Substituting residues in an antibody Fv against a putative phage head-tail adaptor

The target, a putative phage head-tail adaptor or one domain of it: MDTSRAPSFSVMGIIKKDNGIGGHIEKEEELFKIQGYLDLLTGDETNTNNAFIQESSHILISDYREDISNKNWIIDSKNNRYNIVLVDDPVSMHNHLEIYLKFIGEHNV

The starting Fv, VH and VL: VH: QVQLQQSGPEDVKPGASVKISCKASGYSYSVLPHSWNWVKQSPGKGLEWLAHILLRHLKEYNPSLKSRATLTVDKSSSTVYLELRSLTSEDSSVYYCARASLFGGKKYELYWGQGTTVTVSS VL: DIVMTQTPSSLPVSLGDQASISCRSSQSLLYSDGNNYLEWYLQKPGQSPKLLIYKASNRASGVPDRFSGSGSGTDFTLKISRVEAEDLGIYYCFQTLSLPPTFGAGTKLELK

Numbering runs sequentially along each chain. Antibody residues carry a VH or VL label, and unlabelled residues are the target's. Nothing here has been assayed: all structures and binding effects are model predictions.

The site has two parts. The target's N-terminal segment, M1 to R5, lies between VH and VL. The VH loops also cover strand residues Y37, D39 and I61 and loop residues including E45, D63 and H96. Each mutant is compared with the parent sequence, the best design so far.

VL Y37D replaces a CDR-L1 ring that rests against R5. The predicted verdict is a loss. The aspartate forms a salt bridge with R5, but VL T96 loses its backbone hydrogen bond to that arginine. The charge pair apparently does not repay what it displaces.

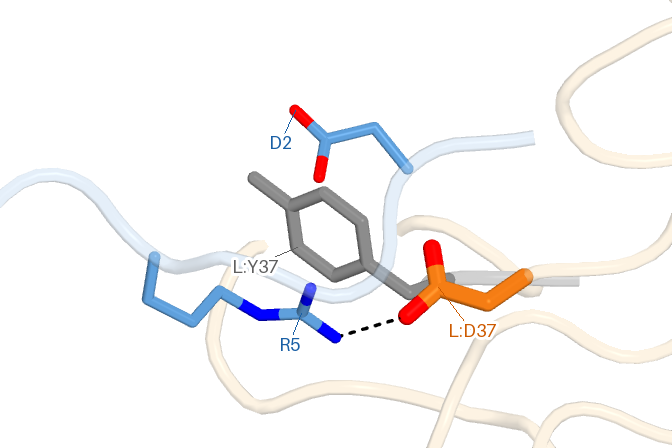
VL Y37D near target D2 and R5, with the old side chain gray, the new one orange and target residues blue. Here and below, any dashes link polar atoms that lie close in one sampled model; a bond that most other predictions lack is treated as absent in the text.

VH P33V changes a CDR-H1 proline lying against I61 and H96. What it does, basically, is leave predicted binding as it was. Valine keeps only H96, and neighboring contacts are traded, perhaps evenly. The parent keeps its proline.

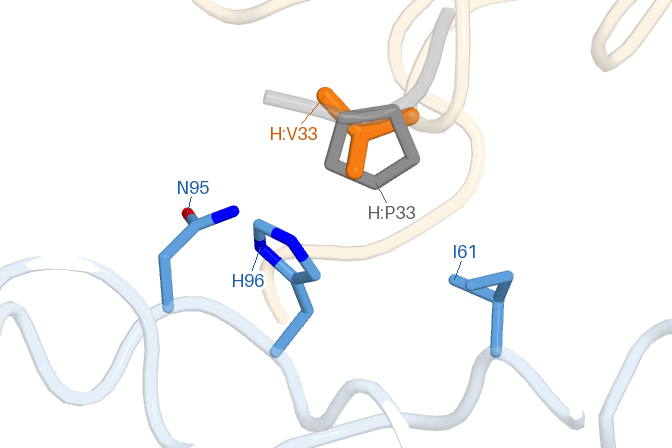
VH P33V with target I61, N95 and H96.

VH Y29L alters a CDR-H1 residue with no lasting target contact. Honestly, this mutant looks like a wash in the model. Leucine finds no partner either, which probably explains the indifference, and tyrosine stays.

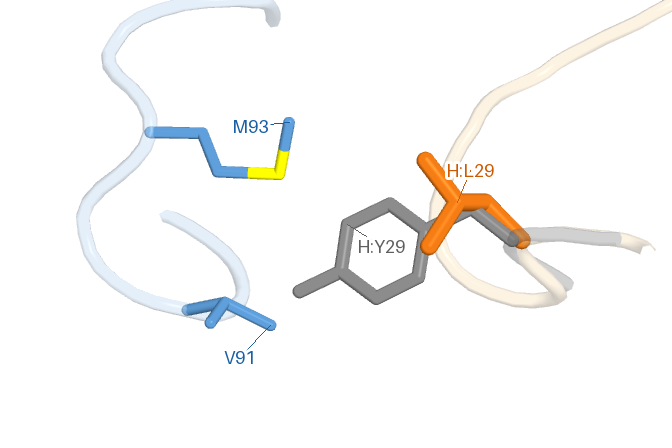
VH Y29L with target V91 and M93.

VH Y108N and VL L97E come together. The CDR-H3 tyrosine hydrogen-bonds to the M1 backbone, and the CDR-L3 leucine grazes R5. Following these substitutions, the Fv is predicted to bind more strongly. VH N108 loses touch with the target, while VL E97 hydrogen-bonds to R5 through its backbone. An acid may suit that positive neighbor, but neither change is isolated. Both enter the parent sequence.

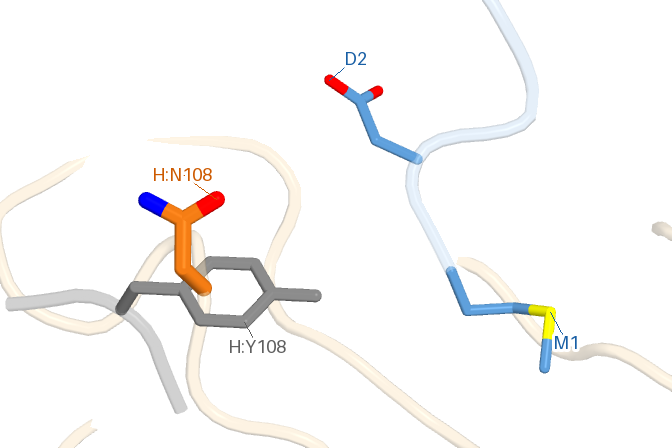
VH Y108N with target M1 and D2.

VH N37G removes a CDR-H1 side chain that touches M1 and hydrogen-bonds to T3, while VH L54H replaces a CDR-H2 leucine against S4 and Y37. The computed verdict is a large loss. Glycine contacts nothing, histidine keeps only Y37, and VH W49 lets go of T3. A looser hold on the N-terminal segment is a likely cause.

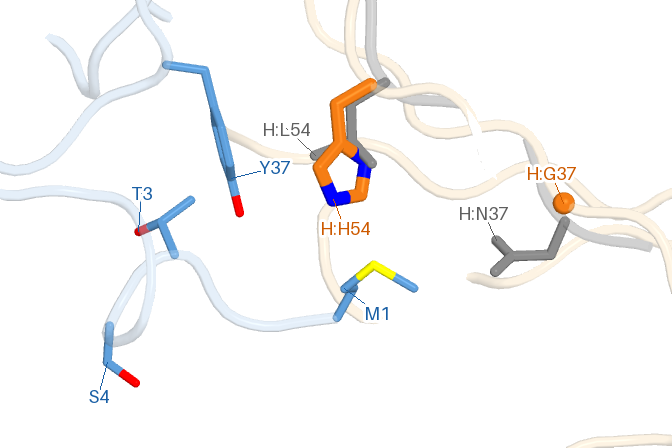
VH L54H and VH N37G with target M1, T3, S4 and Y37.

VH G104L enlarges a CDR-H3 residue at the fringe of D63 and N95, and VL K55A trims a CDR-L2 lysine that brushes D2. What the pair does is reduce predicted binding. Leucine reaches D2, alanine touches nothing, and VH K106 gains a salt bridge with D63, but CDR-H1 loses contacts with V91, N95 and I61. The added bulk may shift the fit, or the lysine's charge may be missed.

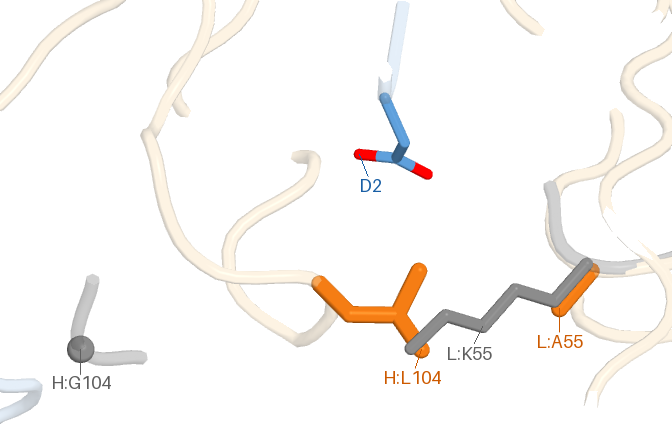
VH G104L and VL K55A with target D2, the old binder superposed on the new pose.

VH H52L replaces a CDR-H2 histidine that touches and hydrogen-bonds to T3, and VL F94V shrinks a CDR-L3 ring against M1 and T3. This mutant looks like a long step backward in the prediction. Both new residues make only glancing contact, and M1 loses its contact with VH W112 and its hydrogen bond to VL E39. Smaller aliphatic side chains probably leave this pocket underfilled and T3 short of a polar partner.

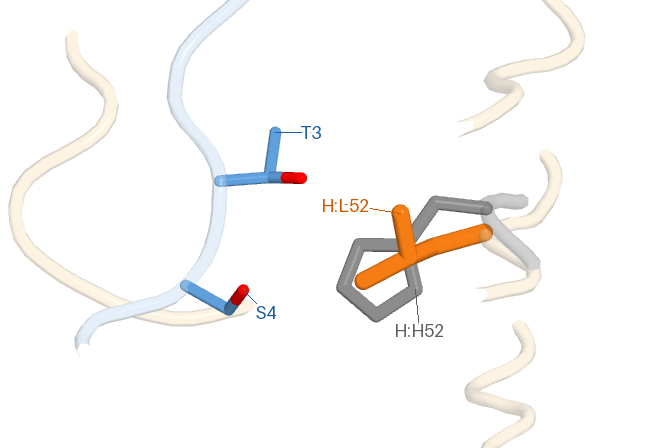
VH H52L with target T3 and S4.

VL E97Y revisits the glutamate whose backbone bonds to R5. Following this substitution, predicted binding is weaker. Tyrosine keeps that bond, although VH R56 loses a backbone hydrogen bond to D39. The local contacts do not explain the result; losing negative charge near R5 is one possibility.

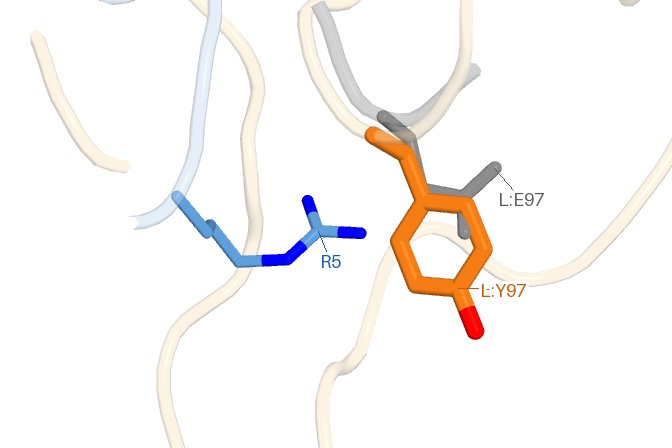
VL E97Y with target R5.

VH L102S changes a CDR-H3 leucine against target Y37, and VL E39L changes a CDR-L1 glutamate that hydrogen-bonds to the backbone of M1 and D2. The predicted verdict is a heavy loss. The model cannot place this mutant reliably, so its contacts are unknown. Leucine cannot accept the glutamate's hydrogen bonds and serine offers little nonpolar surface, so either could be responsible.

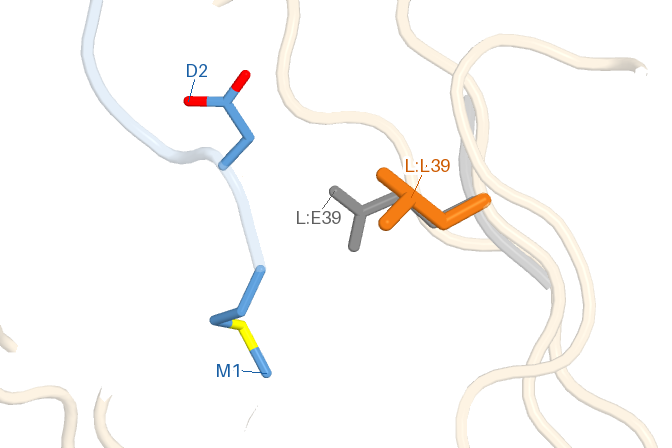
VL E39L with target M1 and D2, the mutant superposed on the parent's pose.

VH N37T alters, this time alone, the asparagine that meets M1 and T3. What it does is lower the expected affinity. Threonine still touches M1 but makes no hydrogen bond to T3. Glycine also lacked that bond, suggesting that the reach of the amide matters.

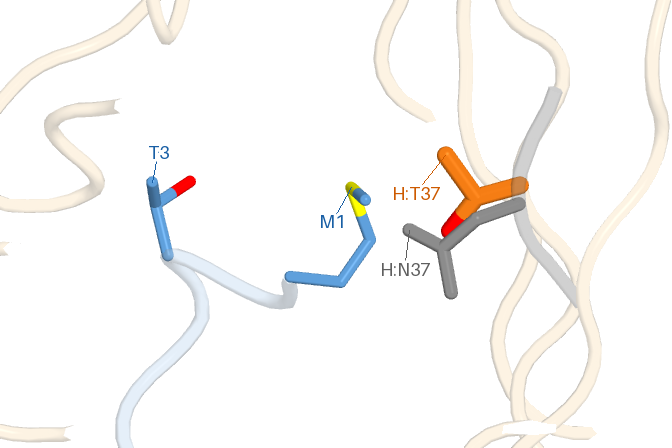
VH N37T with target M1 and T3.

VH P33H changes the proline against I61 and H96, and VH F103N replaces a CDR-H3 ring spanning Y37, I61, S62, D63 and H96. Honestly, the modelled mutant looks like a step backward. Histidine keeps I61 and gains a hydrogen bond to E98, but asparagine touches only A6. Giving up the ring's broad coverage plausibly outweighs the new bond.

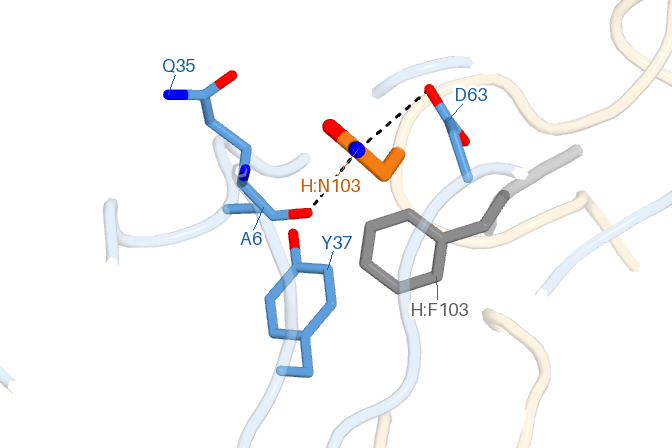
VH F103N with target A6, Q35, Y37 and D63, the old binder superposed on the new pose.

VH L55S replaces a CDR-H2 leucine against I61, and VL Y37M replaces the ring against R5. Following both, the Fv is predicted to bind about as strongly as before. Serine hydrogen-bonds to D39, methionine only skims D2 and R5, and VL T96 gains a hydrogen bond to R5, while VH R56 loses D39 and E45. Gains and losses may cancel, and the parent sequence stands.

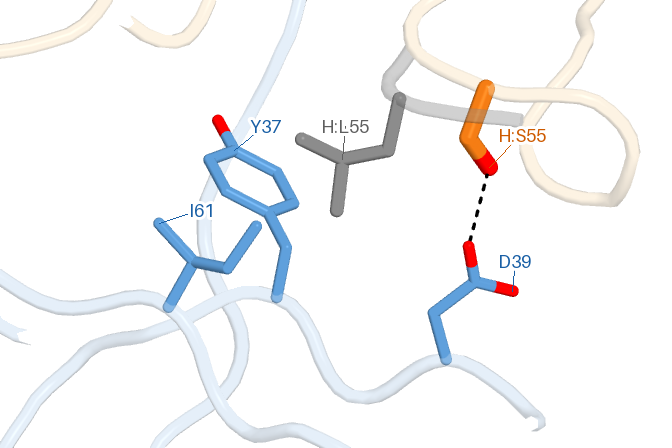
VH L55S with target Y37, D39 and I61.

VH S35L enlarges a CDR-H1 serine that just reaches M1, and VH A100F enlarges a CDR-H3 alanine with no stable contact. The computed verdict is a gain. Leucine lies along D2, T3 and S4, and phenylalanine covers M1 and D2. M1 also gains a backbone hydrogen bond with VH N37 and a contact with VH V39. Together the larger side chains seem to fill spare room around the N-terminus, despite CDR-H1 losing contacts with V91, N95 and I61. Both join the parent sequence.

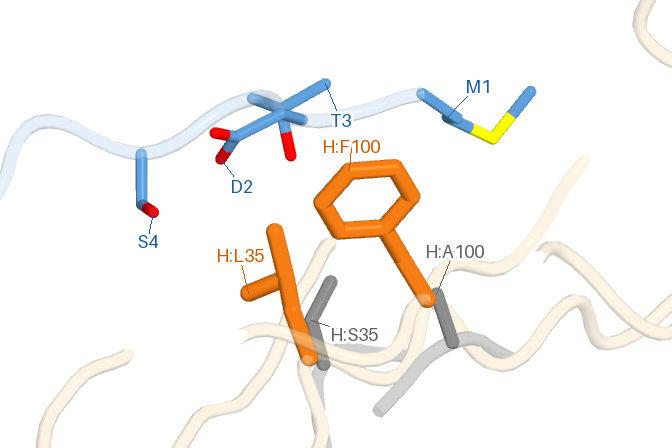
VH S35L and VH A100F with target M1, D2, T3 and S4.

VH K107D reverses a charge at the edge of D63, and VH L110F enlarges a leucine against M1, both in CDR-H3. What they do is sharply reduce predicted binding. Neither new residue holds a target contact, and M1 leaves VH N37 for other neighbors. The ring may overcrowd the pocket, and the aspartate may repel D63.

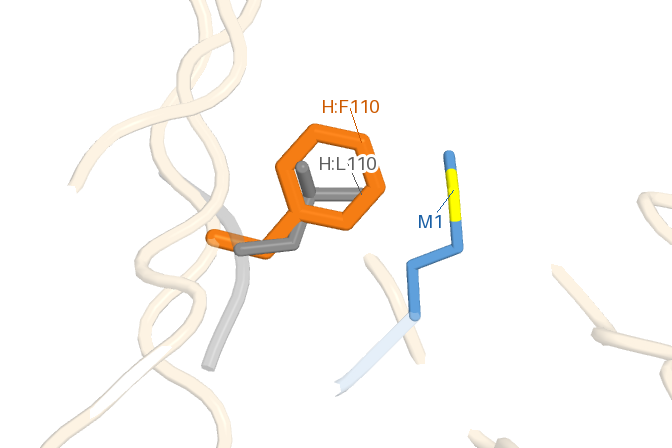
VH L110F with target M1.

VH P33V returns in the current parent, where the proline touches only H96. This mutant looks like an improvement in the model. Valine contacts both I61 and H96, though VH L32 loses E98. Earlier, the proline already reached I61 and the swap was neutral, so valine probably helps by restoring a contact the parent had lost. It is carried forward.

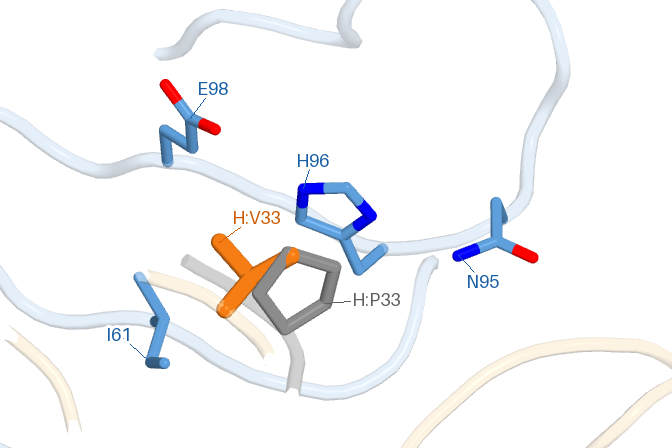
VH P33V with target I61, N95, H96 and E98.

The best design carries VH P33V, S35L, A100F and Y108N with VL L97E. Its interface is modelled with confidence, and it is predicted to bind far better than the starting Fv.

Its sequence: VH: QVQLQQSGPEDVKPGASVKISCKASGYSYSVLVHLWNWVKQSPGKGLEWLAHILLRHLKEYNPSLKSRATLTVDKSSSTVYLELRSLTSEDSSVYYCARFSLFGGKKNELYWGQGTTVTVSS VL: DIVMTQTPSSLPVSLGDQASISCRSSQSLLYSDGNNYLEWYLQKPGQSPKLLIYKASNRASGVPDRFSGSGSGTDFTLKISRVEAEDLGIYYCFQTESLPPTFGAGTKLELK

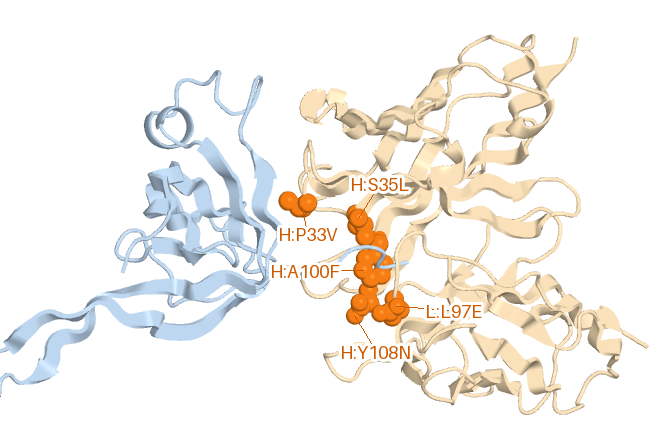
The final complex, target pale blue and Fv pale orange, with side chains that differ from the start as orange spheres.

The predictions favor, above all, a snug enclosure for the target's N-terminal segment. Nonpolar side chains at VH L35, F100, L110 and W112 and VL F94 surround it, while polar VH N37, VH H52 and VL E39 hydrogen-bond to T3 or the exposed backbone. Near R5, glutamate is preferred to tyrosine at VL 97, but aspartate fares worse than tyrosine at VL 37, so an opposite charge is not automatically helpful.

On the other part of the site, the models favor hydrophobic cover over Y37, I61 and H96 from VH V33, L54, L102 and F103. Polar and charged partners border it, with VH H57 at D39, VH R56 at E45 and VH K107 at D63.

The predictions argue against removing hydrogen bonds to M1 through T3 from VH 37, VH 52 or VL 39, shrinking the rings at VH 103 and VL 94, or adding bulk at VH 104 and 110, although most of these warnings come from paired substitutions. A neutral substitution can be worth retrying once its surroundings change.